# Tuning a nanobody against cobalt-precorrin-2 C(20)-methyltransferase

The starting design was a nanobody (VHH) that lay along a helix of its target, cobalt-precorrin-2 C(20)-methyltransferase from Bacillota. Every structure and outcome described here was predicted by computer, and none was measured.

Target sequence: MGKLYGIGVGSGDSDLLTIRAVRTLEKLDVLYTPQAKKGGESTAMGIVSDYLREDLIVKERHFPMNYNDDEKIEAWDMISREIEIDVKEGLHVGFITLGDPMVYSTYVYLLERLINKIEIETIPGISSFINISSSNNFPLVMDRESLAVVSCTDKFDRLSYYVDDFDCLVLMKVYKNFKDVVDLIVKKELSKNAIMVSNSSMENEIVYEDISEALKLEKVPYFSTILINKKWKRK

Starting nanobody: QWQLVESGGGLVQAGGSLRLSCTASGFTFKDYLAGWYRQTAGNEREWVAFITNRKATLYADSVKGRFTISRDNAKNTVYLQMNSLKPEDTAVYYCAALGLSMAKQSWGQGTPVTVSS

The predicted pose of the binder on its target:
Amino acid sequence: MGKLYGIGVGSGDSDLLTIRAVRTLEKLDVLYTPQAKKGGESTAMGIVSDYLREDLIVKERHFPMNYNDDEKIEAWDMISREIEIDVKEGLHVGFITLGDPMVYSTYVYLLERLINKIEIETIPGISSFINISSSNNFPLVMDRESLAVVSCTDKFDRLSYYVDDFDCLVLMKVYKNFKDVVDLIVKKELSKNAIMVSNSSMENEIVYEDISEALKLEKVPYFSTILINKKWKRK
Amino acid sequence: QWQLVESGGGLVQAGGSLRLSCTASGFTFKDYLAGWYRQTAGNEREWVAFITNRKATLYADSVKGRFTISRDNAKNTVYLQMNSLKPEDTAVYYCAALGLSMAKQSWGQGTPVTVSS
Repeated sequence: MGKLYGIGVGSGDSDLLTIRAVRTLEKLDVLYTPQAKKGGESTAMGIVSDYLREDLIVKERHFPMNYNDDEKIEAWDMISREIEIDVKEGLHVGFITLGDPMVYSTYVYLLERLINKIEIETIPGISSFINISSSNNFPLVMDRESLAVVSCTDKFDRLSYYVDDFDCLVLMKVYKNFKDVVDLIVKKELSKNAIMVSNSSMENEIVYEDISEALKLEKVPYFSTILINKKWKRK
Repeated sequence: QWQLVESGGGLVQAGGSLRLSCTASGFTFKDYLAGWYRQTAGNEREWVAFITNRKATLYADSVKGRFTISRDNAKNTVYLQMNSLKPEDTAVYYCAALGLSMAKQSWGQGTPVTVSS
């Protein structure tokens, strides 16, 4: 009996792999990956390629990203059953994801289908917002402070309430609504309590220490994240 | 245009057998994962059997040992051989396929199976 391994590979630099992730990668027989024509997915493969066995079987699959129940159920059902067969045949099967498998990762679609059917081991990785926080010396929470991690793609109308209610916020995927998000931060008088990072740990990383500078931009990259800490003010 | 067409359903007495067929047009089954599902009125669609492009198979516990899924890539057809049928096997049976190289999944229109006691 093999295992499914959900492996967080960190947010860009291969030295952000955990020792456990490396040891796990080295024993994989099969790796399920998105098809190579998609940008971004080559980042995760690039991080791990030096640790993979020469005889690794790579299974490229289409992983639908929509949350429509009809499309999600059928595609993930079939991929999950293929993985179940591979594991039951004694193979060590990997699914790699940038950051951590438990934070906005489609790995959860596999986990929910397979957790009671096969042996699963989930390997943590460094989430992008943790790396952004650490590399910019921008703390998140202490003591009794609260943290919200929010995706900004679809539910912007509730963002004002989150900003009011939490001590620290991680605003992910701000690209669609970035001017509205930045404008809200300015209106709440939090401009000096915020930082935006685009393409963190990539060659084209950009850091905006003055968030109001983002209002000059026409658009921002897909991988854009804002941190807000109400008790941490830049000079 | 690609389609899946199920056939072979019908009325059968308990203990009997049926063979369902699912024929693809507009694409080649050898590049697809395939499965059979069934649905009774008022319930969610239930998975029954699964076959990979390499002919490895998996079955729901309720049909294991009684049903056999197979594929004939030359005929672009997936089969479900249903033996020792029970009244609780009564349902509309659907064939589904998922492309290995395309982000597409397809369903057939279904073939009804009725197992009388």

Residues are numbered sequentially along each chain, not by an antibody scheme.

The nanobody's Leu33, Phe50 and Leu98 surrounded Met78 on the target helix, while its Trp47, Ala56 and Leu58 covered the stretch from target Arg81 to Ile85. In the other direction, binder Gln105 and Trp107 hydrogen-bonded to target Glu74, with Gln105 also bonding to the backbone of target Ala75. CDR3 extended beyond the helix to the target's Gln35, Arg61 and His62.

Each mutant was built on the current lead, initially the starting design, and compared with it.

## 1. M102S

Met102 in CDR3 only grazed the target's Gln35 and His62. Replacing it with serine was predicted to be advantageous, and this mutant became the current lead. Serine made similarly faint contacts, so these do not explain the gain, although a small side chain may suit the loop better.

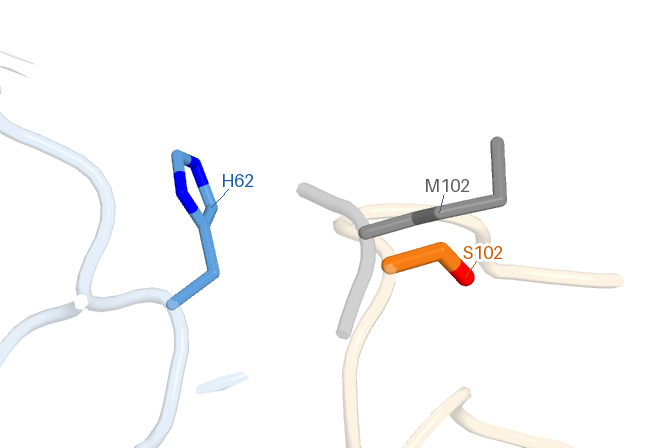
M102S beside target His62, with the old side chain in gray, the new one in orange and the target in blue. These views use one predicted model apiece and draw its polar contacts as dashes; the text counts only contacts that most of the models share.

## 2. L100I

Leu100 in CDR3 rested against target Arg61. Isoleucine was predicted to be tolerated, with no real change, so leucine stayed. The new side chain met the same arginine, suggesting that either branching pattern can supply this nonpolar contact.

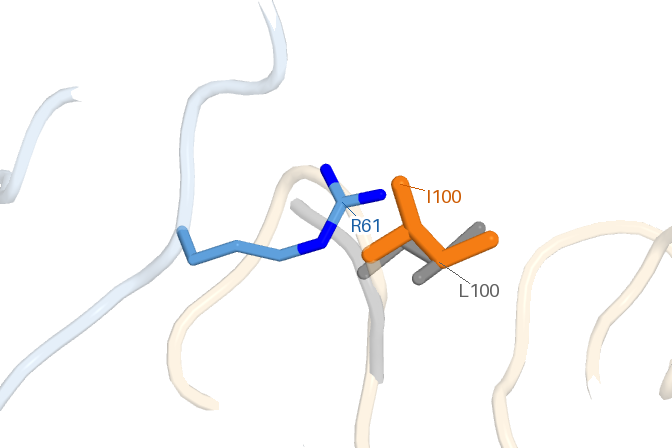
L100I beside target Arg61.

## 3. F50Q

The ring of Phe50 in CDR2 lay across the target's Met78, Arg81, Glu82 and Ile85. Glutamine here was predicted to be severely damaging and was rejected. The mutant could not be placed reliably on the target. A flexible, polar amide is probably a poor substitute for a flat, hydrophobic ring spanning neighboring helical turns.

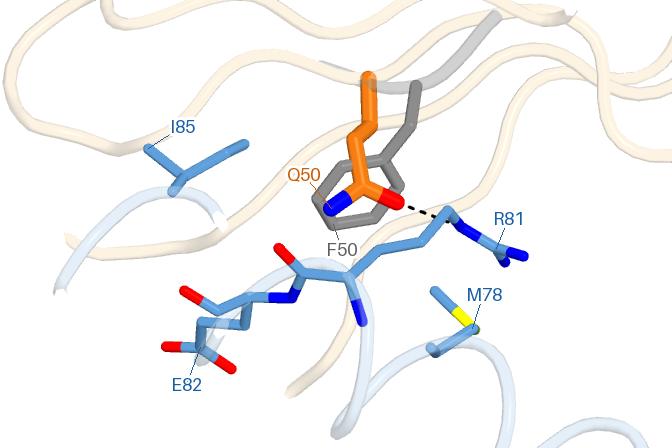
F50Q with target Met78, Arg81, Glu82 and Ile85.

## 4. S102N

The current lead's Ser102, in light contact with target Gln35 and His62, was changed to asparagine. The predicted effect was very damaging, and serine remained. Asparagine still brushed His62, and so small a change in contacts does not account for the loss. Since serine outperformed both larger residues, the loop may need a compact one here.

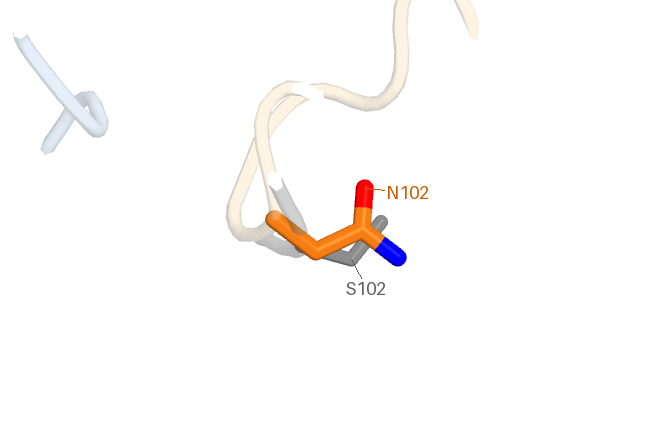
S102N in the nanobody's CDR3.

## 5. A103D

Ala103 in CDR3 set its methyl group against target His62. Aspartate was predicted to be strongly damaging and was not kept. No dependable binding pose emerged, but the added bulk and charge may have been hard to accommodate so close to the target.

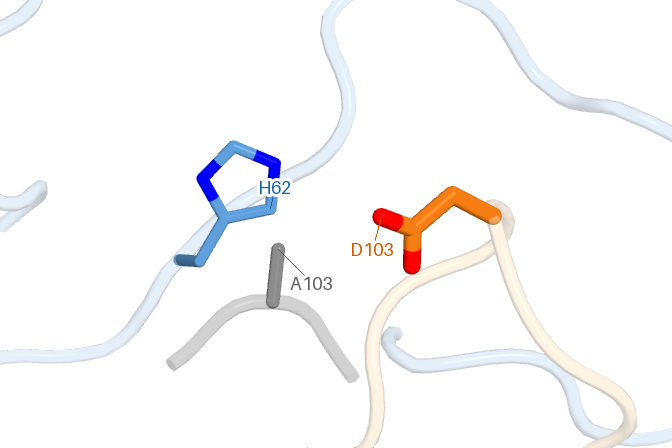
A103D, overlaid on the current lead's pose, beside target His62.

## 6. A103G

This mutation removed the same methyl group that met target His62. The change was predicted to be advantageous, giving a new lead with both M102S and A103G.

Glycine scarcely reached His62, but binder Gln105 regained its hydrogen bond to the backbone of target Ala75, which had lapsed in the preceding lead. Glycine's small size and backbone freedom may have let CDR3 settle more comfortably, so that a local change acted farther along the loop.

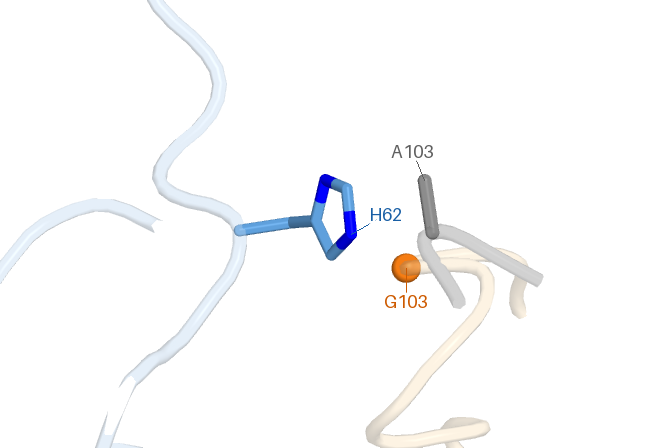
A103G beside target His62.

## 7. Q105V

Gln105 in CDR3 leaned on target Glu74 and hydrogen-bonded to the backbone of Ala75. Valine was predicted to be advantageous and joined the two earlier mutations in the current lead.

Val105 nestled against the target's Glu71, Glu74 and Ala75, and its backbone formed a hydrogen bond to Glu71. Glutamates have nonpolar stems beneath their charged tips, which may explain why a compact hydrophobic residue suited this acidic patch.

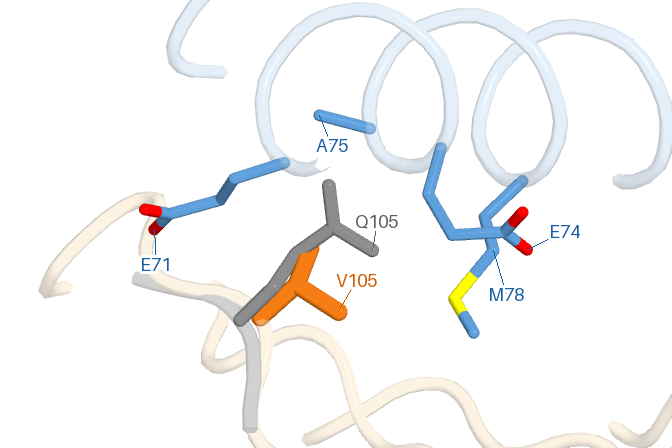
Q105V with target Glu71, Glu74, Ala75 and Met78.

## 8. V105N

Binder Val105, seated among target Glu71, Glu74 and Ala75, was exchanged for asparagine. Prediction marked this as highly damaging, so valine was retained. The complex was too uncertain to interpret. Still, both amides fared worse than valine, which suggests a preference for nonpolar packing at this position.

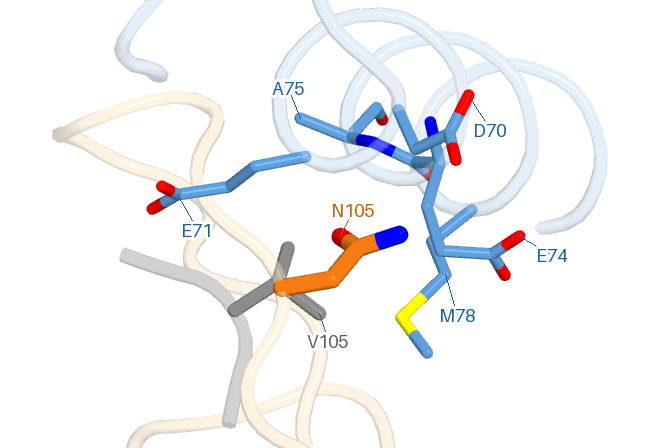
V105N, overlaid on the current lead's pose, with target Asp70, Glu71, Glu74, Ala75 and Met78.

## 9. L58V

Leu58 in CDR2 spanned the target's Arg81, Glu84 and Ile85. Shortening it to valine was predicted to be damaging, and the lead kept leucine. Valine held on to Ile85 but lost Arg81 and Glu84. Both side chains are hydrophobic, so the difference probably lay in reach.

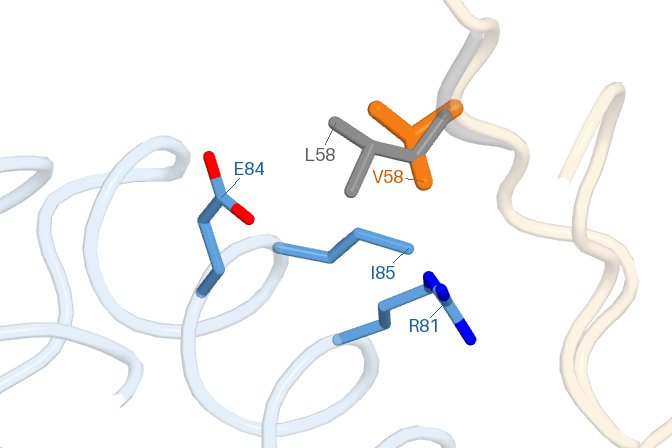
L58V with target Arg81, Glu84 and Ile85.

## 10. S101A

In the current lead, Ser101 of CDR3 merely skimmed target Gln35. Alanine was predicted to be tolerated but brought no benefit and was not adopted. It made the same marginal contact, implying that the serine hydroxyl contributed little.

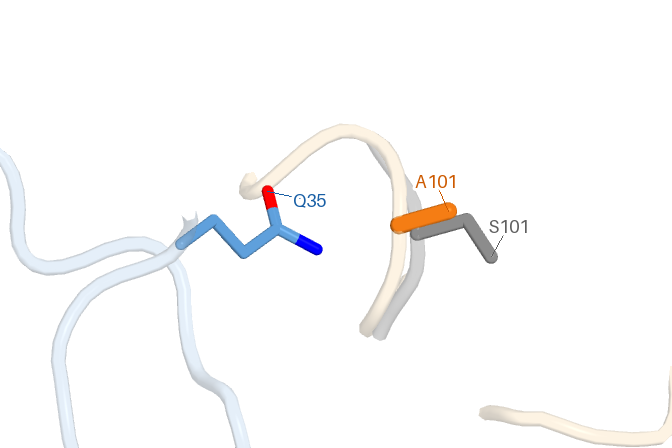
S101A beside target Gln35.

## 11. L33R

Leu33 in CDR1 pressed against target Met78 and Glu82. The arginine mutation was predicted to be severely damaging and was discarded.

Arg33 formed a salt bridge with Glu82, but it gave up the Met78 contact and brought its positive charge near target Arg61. The backbone hydrogen bond from binder Val105 to target Glu71 also disappeared. Together, these costs probably outweighed the new charge pair.

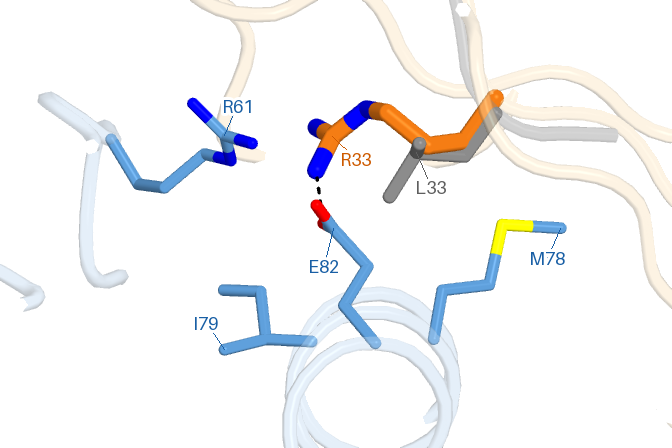
L33R with target Arg61, Met78, Ile79 and Glu82.

## 12. S101N

Binder Ser101, at the fringe of target Gln35, was next replaced with asparagine. The prediction was neutral, leaving the current lead unchanged. Asn101 made a backbone hydrogen bond to target His62, but such a bond may yield little when it merely replaces one to water.

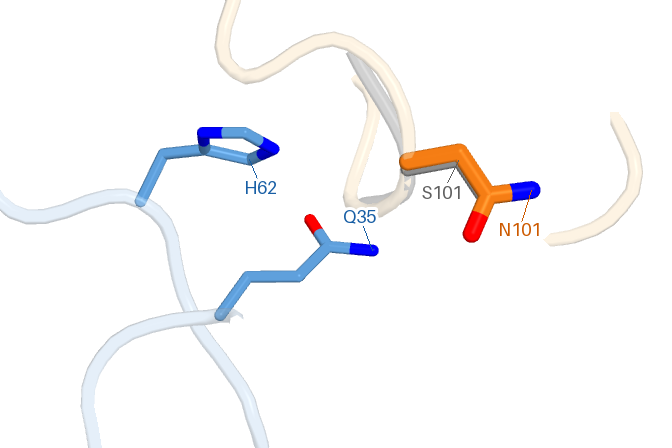
S101N with target Gln35 and His62.

## 13. F50W

Tryptophan enlarged the ring with which binder Phe50 covered target Met78, Arg81, Glu82 and Ile85. It was predicted to be very damaging, and phenylalanine stayed. No trustworthy pose was obtained. Taken with F50Q, this suggests that the site needs a hydrophobic side chain of a particular size and shape, and that being aromatic is not enough.

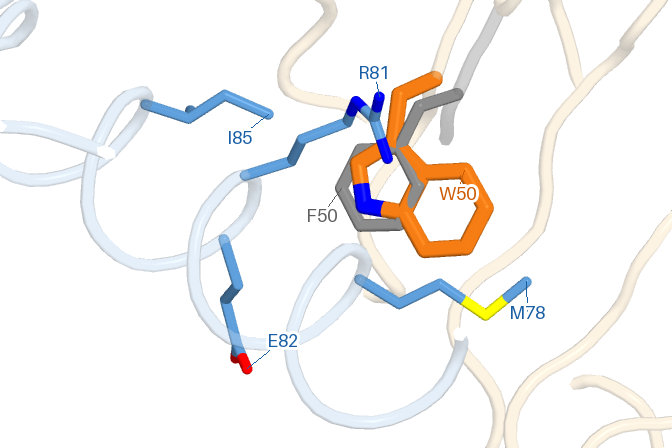
F50W with target Met78, Arg81, Glu82 and Ile85.

## 14. T57V

Thr57 in CDR2 had only a glancing contact with target Ile85. Valine, predicted to be tolerated without improvement, was not carried forward. It remained just as peripheral, which may explain why swapping a hydroxyl for a methyl mattered little. Elsewhere, binder Ser101 gained a backbone hydrogen bond to target His62, with no evident benefit.

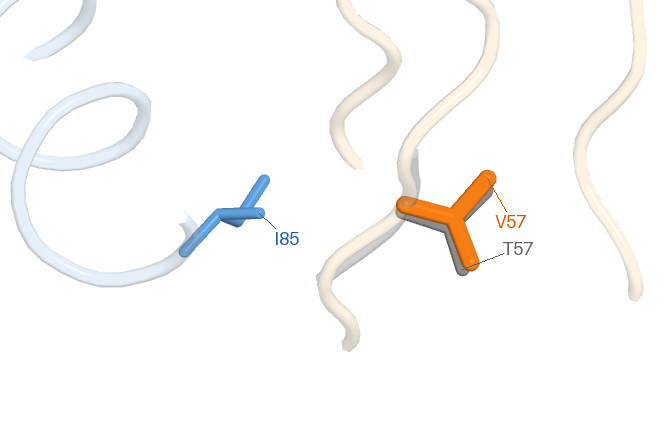
T57V beside target Ile85.

## 15. N53D

Asn53 in CDR2 lay just within reach of target Glu82. The switch to aspartate was predicted to be neutral, so the lead stood. Asp53 placed a negative charge near that glutamate, but water may have screened the repulsion at the edge of the interface.

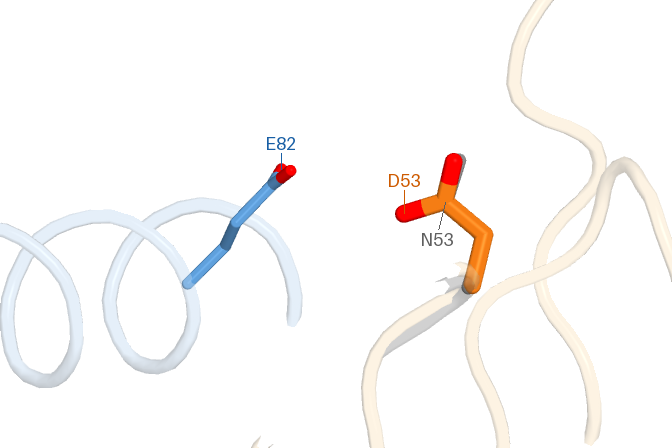
N53D beside target Glu82.

## The resulting design

The best design of the series combined M102S, A103G and Q105V. Together they were predicted to be strongly advantageous over the start, and the interface was modelled with confidence.

Final nanobody: QWQLVESGGGLVQAGGSLRLSCTASGFTFKDYLAGWYRQTAGNEREWVAFITNRKATLYADSVKGRFTISRDNAKNTVYLQMNSLKPEDTAVYYCAALGLSSGKVSWGQGTPVTVSS

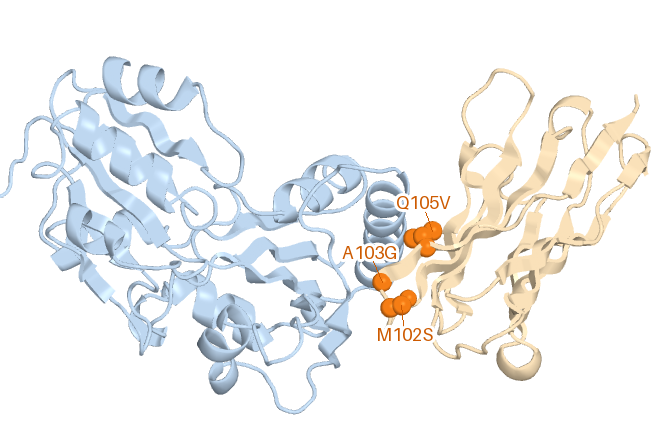
The final complex, with the target in pale blue, the nanobody in pale orange and the M102S, A103G and Q105V sites as orange spheres.

## What this target wants from a binder

The predictions favored well-fitted hydrophobic side chains along the target helix from Glu71 to Ile85, despite its many charges. On the binder, that meant leucine at 33 against target Met78, phenylalanine at 50 across the helix, leucine at 58 for reach, and valine at 105 near target Ala75. Binder Tyr37, which hydrogen-bonded to target Glu74 and Arg81 in the final model, also contributed contacts, as did the binder's Trp47, Ala56, Leu98 and Trp107, though none of these was varied.

In CDR3, the models preferred small residues at 102 and 103, namely serine and glycine, and accepted leucine or isoleucine at 100. Binder positions 53, 57 and 101 were indifferent to the mutations tried.

The predictions argued against glutamine or tryptophan at 50, a shorter side chain at 58, larger ones at 102 and 103, and amides at 105. They also disfavored arginine at 33, where a salt bridge came at the price of hydrophobic contact and put a positive charge beside target Arg61.